The target is a periplasmic protein from Gammaproteobacteria, or possibly one domain of it. Its site combines an extended loop near the N terminus, a pair of strands with the turn between them, and a helix displaying a tryptophan among charged side chains.

Target sequence: MNQSILFPELEQWQAPSSTITFPAMVNGFQVTCAIRQADLQVLAARVGAEEGHQAPLTLFQALRWQLEEYAEREIIDDAYDDQGWVWISACER

The starting design was a 90-residue minibinder with two helices: SRLEREIEEIEREMEEKLERKMEEVLRAFPEHLAAALENAANGRGTGQSPAEIEAYYAEMLKRKLEADAERARQMKEAKIRAAIRKALAQ

The two are predicted to dock like this:
């Protein structure tokens, strides 16, 4: 078993970049996870989570558990960007 | 009925998911609190007192458990609505 990861309920909408950021706690350190609104909308459509137009943070809450799983995978894969952020993208391999 | 069985399955599935999520959070929480307290004691913290750190983590845990319970309710309701809509379309 590797280290536990905790995702506090501290997500924020970043209007200039149309991005939602949310923290992960990894081995005593805080890591910033992020997803762009466009990617969030693609993921929502794939799982049928959206029945109509919704605000980004409302859509984020509906997908929270999936987003945590995606972020956890990126953290385990050590996929940090140059700022040390973890990005979730709908463009999966 | 088939619809009643599907709704019961949705309810069971969501309860099991919520239980797993709560167990994960409760297992992880003490480890992260201990790490935060150790960092503060070693001068690597944010200047918070031990009491402030403990209060911060207690509130975080409460909010997390409450949010996950609400997510389970909303996901269950959405799945039930979809099942009813599908049954009415047939």
């Amino acid at each position: 078993m590797n280290q536990s990861i905790l995702f506090p309920e501290l997500e924020q909408w970043q209007a200039p970049s149309s991005t939602i950021t949310f923290p992960a706690m990894v081995n005593g350190f805080q890591v910033t996870c992020a997803i762009r609104q466009a990617d969030l909308q693609v993921l929502a459509a794939r799982v049928g989570a959206e029945e109509g137009h919704q605000a980004p943070l409302t859509l984020f809450q509906a997908l929270r558990w999936q987003l945590e799983e995606y972020a956890e995978r990126e953290i385990i894969d050590d996929a940090y960007d140059d700022q040390g952020w973890v990005w979730i993208s709908a463009c999966e391999r | 009925s088939r619809l009643e069985r599907e709704i019961e399955e949705i309810e069971r599935e969501m309860e099991e998911k919520l239980e797993r999520k709560m167990e994960e959070v409760l297992r992880a929480f003490p480890e992260h609190l201990a790490a935060a307290l150790e960092n503060a004691a070693n001068g690597r913290g944010t200047g918070q007192s031990p009491a402030e750190i403990e209060a911060y983590y207690a509130e975080m845990l409460k909010r997390k458990l409450e949010a996950d319970a609400e997510r389970a309710r909303q996901m269950k309701e959405a799945k039930i609505r979809a099942a009813i809509r599908k049954a009415l379309a047939q």

All structures and outcomes here were computed rather than measured, so every statement about binding is a prediction. Each variant carried one substitution in the binder and was compared with the baseline, the best design up to that point.

Lys21 to Ala, in the first helix, was predicted to diminish binding. The lysine had rested against the target's Trp65 and formed a salt bridge with its Glu68. Alanine still touched the ring but lost the charge pair, the likely cost.

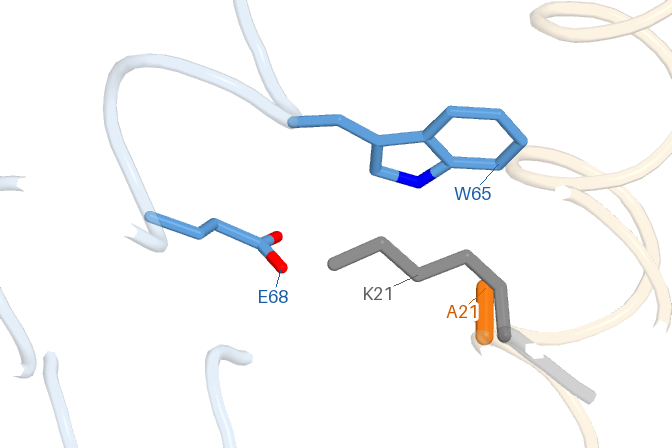
Lys21 to Ala beside target Trp65 and Glu68, with the old side chain gray, the new one orange and target residues blue. Only one of the repeated predictions is pictured each time, with dashes for its possible hydrogen bonds; a bond that most other predictions lack is treated as absent in the text.

Glu31 to Lys ranked about level with the baseline. A hydrogen bond to the target's Ser4 gave way to glancing contact with Ser4 and neighboring Asn2, suggesting that the bond contributed little.

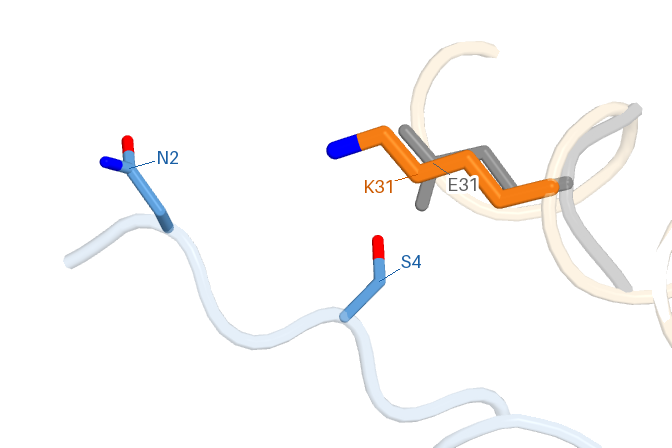
Glu31 to Lys, with target Asn2 and Ser4.

Arg81 to Met, in the second helix, also left predicted binding about the same. Methionine gave up a salt bridge to the target's Glu51 and found no lasting partner. Peripheral ion pairs often add little, since water competes for both charges.

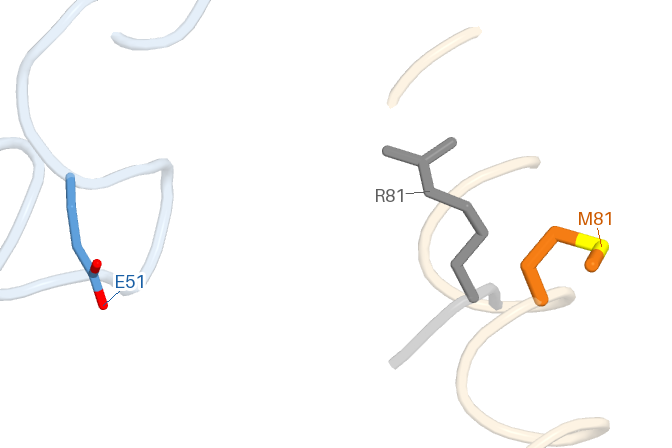
Arg81 to Met near target Glu51.

Lys64 to Val scored far below the baseline. This lysine had hydrogen-bonded to the backbone of the target's Phe7 and paired with its Glu9 and Glu68, despite the like charge of target Arg64 nearby. Short, uncharged valine only grazed Phe7 and Pro8, and new contacts elsewhere did not compensate. The lysine apparently tied the target's loop and helix to the binder together.

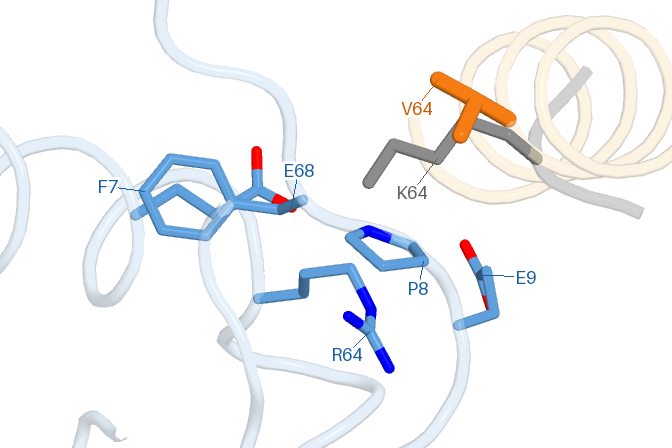
Lys64 to Val among target Phe7, Pro8, Glu9, Arg64 and Glu68.

Changing the binder's own Glu9 to Arg made no appreciable difference to the ranking. Neither side chain kept contact with the target, so the charge reversal had little to act on.

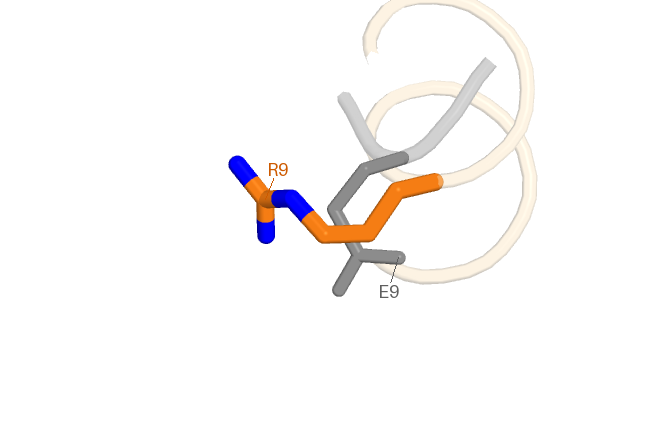
Binder Glu9 to Arg, with no target residue close enough to be drawn.

Arg85 to Glu was likewise predicted to be neutral. Neither residue engaged the target steadily, and a new hydrogen bond from binder His32 to the backbone of target Gly28 brought no evident benefit.

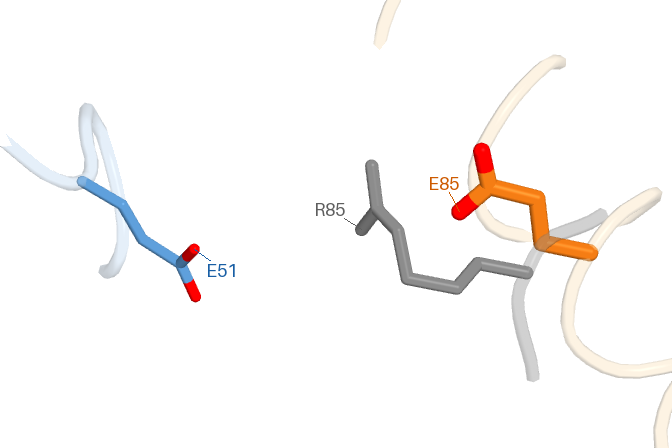
Arg85 to Glu, shown with target Glu51.

Lys64 to Phe was expected to give a much weaker binder. The complex could not be modelled reliably, so the new contacts were unknown. An aromatic ring, however, offers neither the charge nor the hydrogen-bond donor that lysine had presented to the target's acids and backbone.

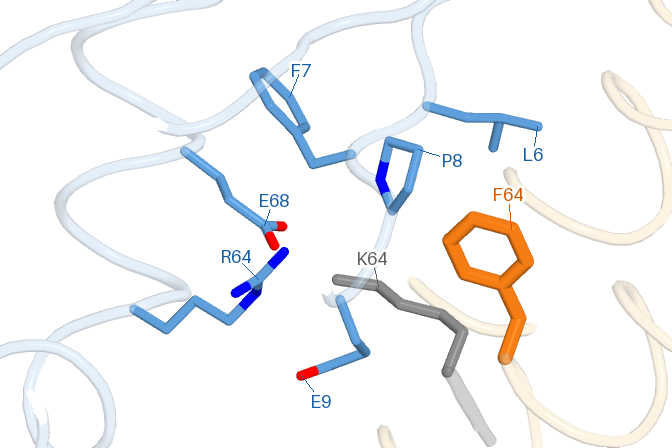
Lys64 to Phe, with target Leu6, Phe7, Pro8, Glu9, Arg64 and Glu68.

Arg71 to Tyr ranked far lower. Arginine had formed a salt bridge with the target's Glu9, hydrogen-bonded to its Gln61 and lain against its Arg64 and Trp65. Tyrosine spread along the target helix from Gln61 to Trp65 but made neither polar link, and binder Met75 lost touch with Trp65. Broader packing seemed a poor exchange for those specific interactions.

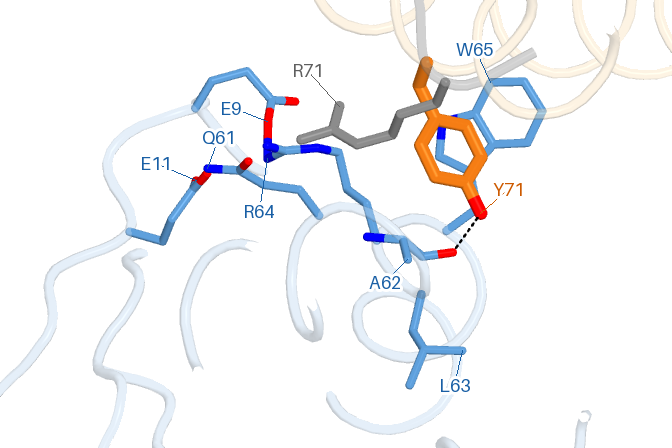
Arg71 to Tyr, with target Glu9 and the stretch from Gln61 to Trp65.

Met14 to Tyr scored much like the baseline. Methionine had no persistent contact with the target, and the larger ring established none.

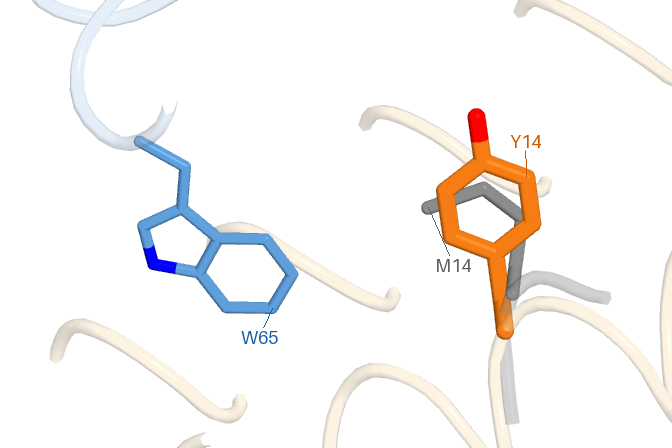
Met14 to Tyr, shown with target Trp65.

Arg63 to Met was expected to leave affinity essentially unchanged. Arginine's hydrogen bond to the backbone of target Glu9 disappeared and methionine merely brushed that residue, so the bond appeared dispensable.

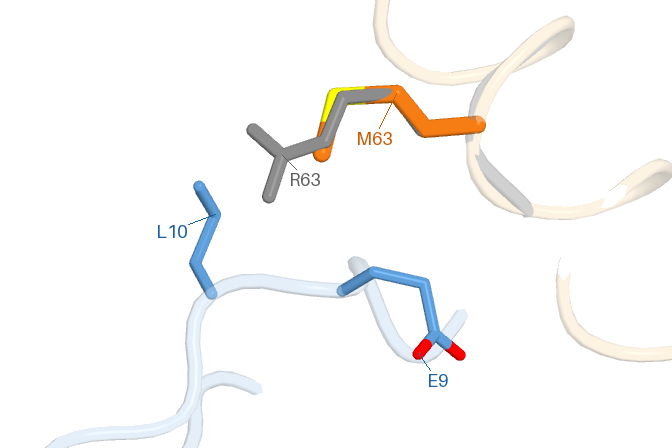
Arg63 to Met beside target Glu9 and Leu10.

Lys21 to Leu was expected to reduce affinity. Like alanine, leucine kept contact with the target's Trp65 but could not pair with its Glu68. Since the extra hydrocarbon did not rescue the position, the missing charge was the likelier explanation for both results.

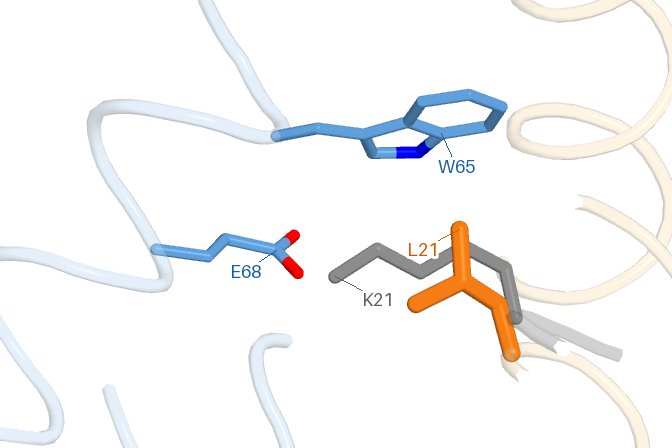
Lys21 to Leu beside target Trp65 and Glu68.

Arg71 to Lys was predicted to diminish binding sharply. Lysine kept the positive charge, lay against the target's Arg64 and Trp65, and bonded to the backbone of its Gln61. Yet the salt bridge to target Glu9 was gone, as was binder Lys64's packing against that glutamate. Charge alone evidently fell short, perhaps because bridging these partners took arginine's longer reach and broad guanidinium group.

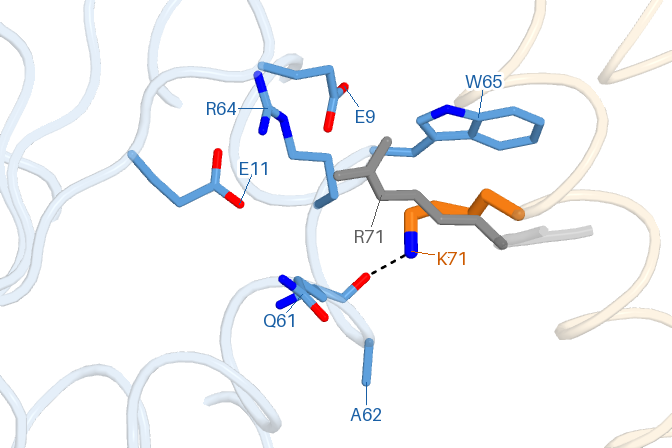
Arg71 to Lys, with target Glu9, Gln61, Arg64 and Trp65.

Met75 to Pro scored below the baseline. Methionine's flexible, nonpolar side chain had leaned on the target's Trp65, and proline lost that contact. Proline also disrupts helical hydrogen bonding, so this variant could not separate lost packing from a disturbed helix.

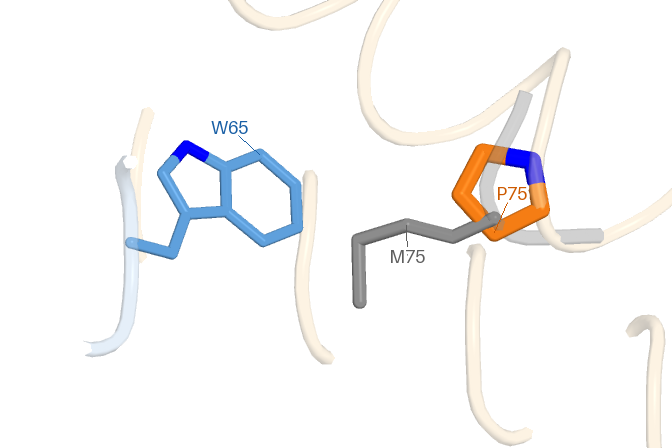
Met75 to Pro near target Trp65.

Ala35 to Trp was predicted to boost binding, and this variant became the baseline. Alanine had scarcely reached the target's Gly28, whereas the indole settled against Ser4 and the turn at Asn27 and Gly28. Binder His32 also gained a hydrogen bond to target Ser4. The large ring probably helped by covering surface that a methyl group had left open.

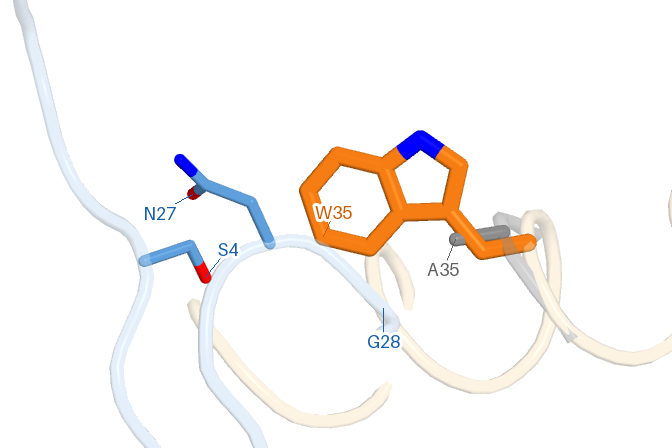
Ala35 to Trp, with target Ser4, Asn27 and Gly28.

Arg63 to Leu ranked about even with the new baseline. Like methionine, leucine gave up the bond to the backbone of target Glu9 and retained only faint contact, again suggesting that arginine was optional here.

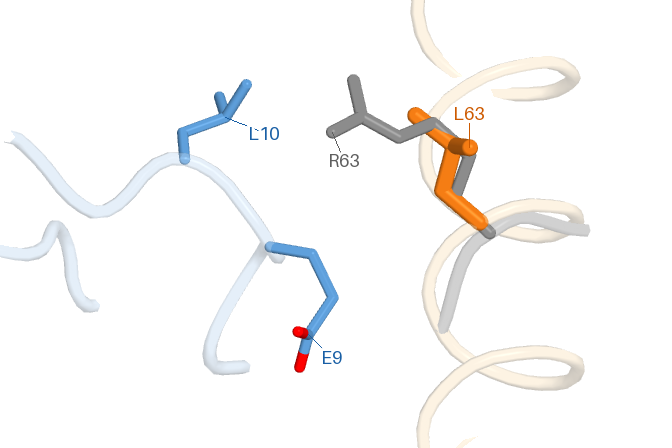
Arg63 to Leu beside target Glu9 and Leu10.

Lys64 to Pro scored far below the baseline, and no trustworthy arrangement of the complex emerged. A kinked helix may have contributed, but valine and phenylalanine had also fared badly. The simplest shared explanation was loss of the amine that had engaged the target's Glu9, Glu68 and Phe7 backbone.

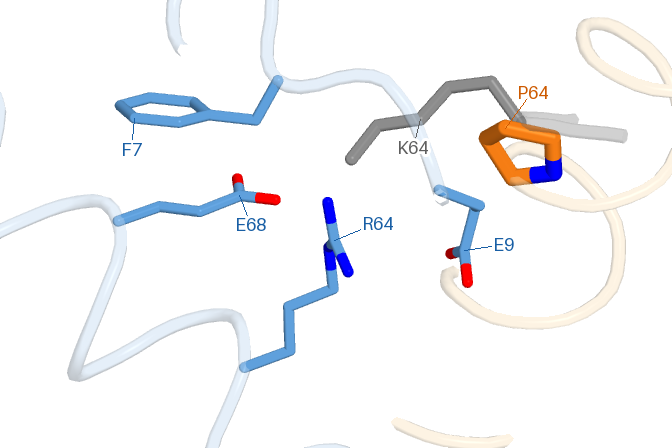
Lys64 to Pro, with target Phe7, Glu9, Arg64 and Glu68.

With Arg71 to His, the design was expected to be a much weaker binder. Histidine bonded to the backbone of the target's Gln61 and touched its Ala62 and Trp65, but made no salt bridge to its Glu9. Tyrosine and lysine had lost the same bridge, pointing to it as a central part of arginine's contribution.

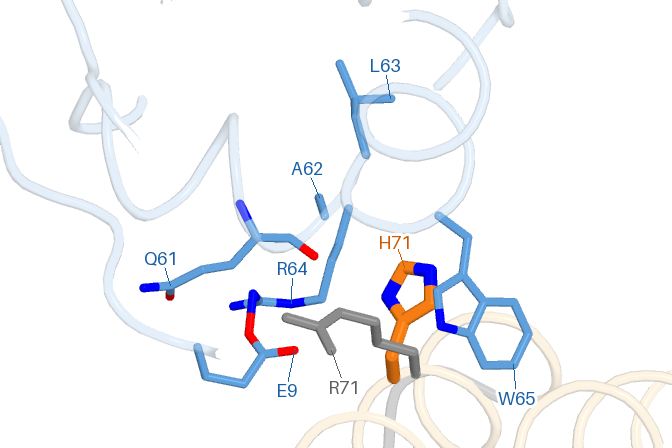
Arg71 to His, with target Glu9 and the stretch from Gln61 to Trp65.

Ala28 to Glu ranked lower than the baseline. Alanine had fitted against the target's Leu6, while glutamate only skimmed Ser4, Ile5 and Leu6. A larger, charged side chain presumably suited this close, nonpolar contact poorly.

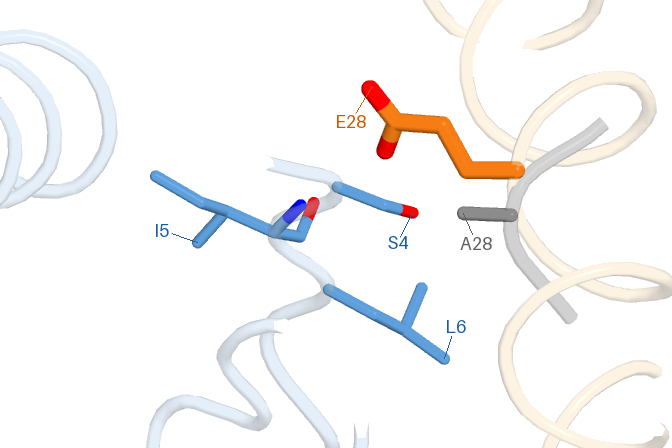
Ala28 to Glu beside target Ser4, Ile5 and Leu6.

His32 to Asn was expected to enhance affinity and was kept. Histidine had hydrogen-bonded to the target's Ser4 and packed against Ser4, Leu6 and Met25 through Asn27. Asparagine retained the Ser4 bonds and the packing with Ser4, Leu6 and Met25, while adding bonds to the target backbone at Met25 and Gly28. Its compact amide, both donor and acceptor, seemed well matched to these exposed peptide groups.

The surrounding contacts shifted too. The binder's backbone at Ala28 and Asn32 now bonded to target Ser4, and binder Asn39 bonded to the backbone of target Asn27 and met Phe29. In exchange, binder Glu31 lost its bond to Ser4, and Trp35 drew away from Ser4 and Gly28 while staying against Asn27.

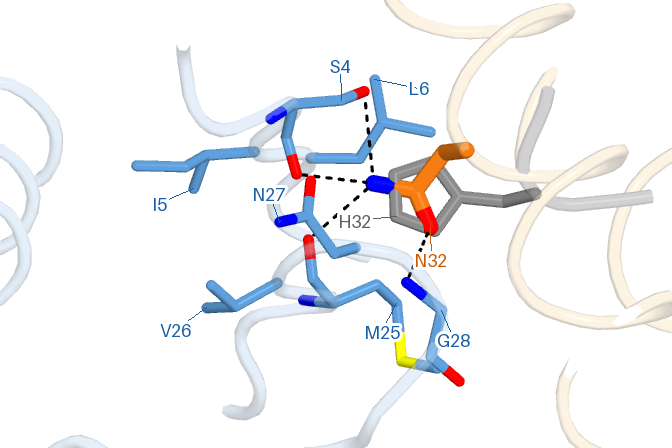
His32 to Asn, with target Ser4 through Leu6 and Met25 through Gly28.

The best design overall thus combined Ala35 to Trp with His32 to Asn. It ranked far above the starting design, and its interface was modelled with confidence.

Final sequence: SRLEREIEEIEREMEEKLERKMEEVLRAFPENLAWALENAANGRGTGQSPAEIEAYYAEMLKRKLEADAERARQMKEAKIRAAIRKALAQ

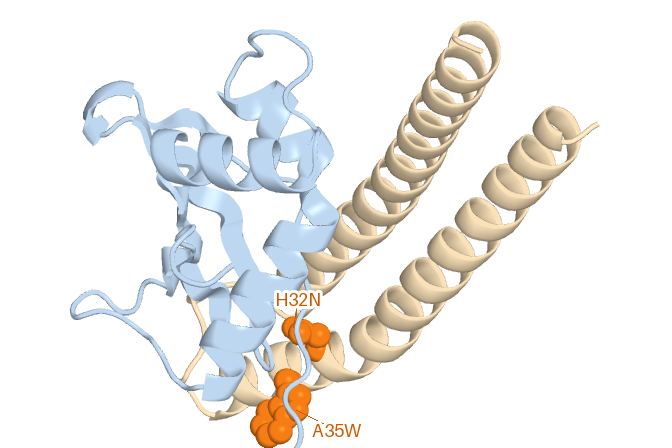
The final complex, with the target pale blue, the binder pale orange and the side chains that differ from the start as orange spheres.

For this target, the predictions favored a positively charged core in the binder: lysine at 64 to engage the target's Glu9, Glu68 and Phe7 backbone, arginine specifically at 71 to reach its Glu9 and Gln61, and lysine at 21 to pair with its Glu68 beside Trp65. Methionine at 75 added nonpolar cover for that tryptophan, although only proline was tested against it. Toward the target's N-terminal loop and strand turn, they favored small, nonpolar alanine at binder position 28, a compact hydrogen-bonding amide at 32 and a large aromatic at 35. Binder positions 9, 14, 31, 63, 81 and 85 tolerated the substitutions tried. The changes to avoid were uncharged residues at 21 or 64, replacement of Arg71 even by lysine, glutamate at 28, and proline in the helix facing the target's Glu9 and Trp65.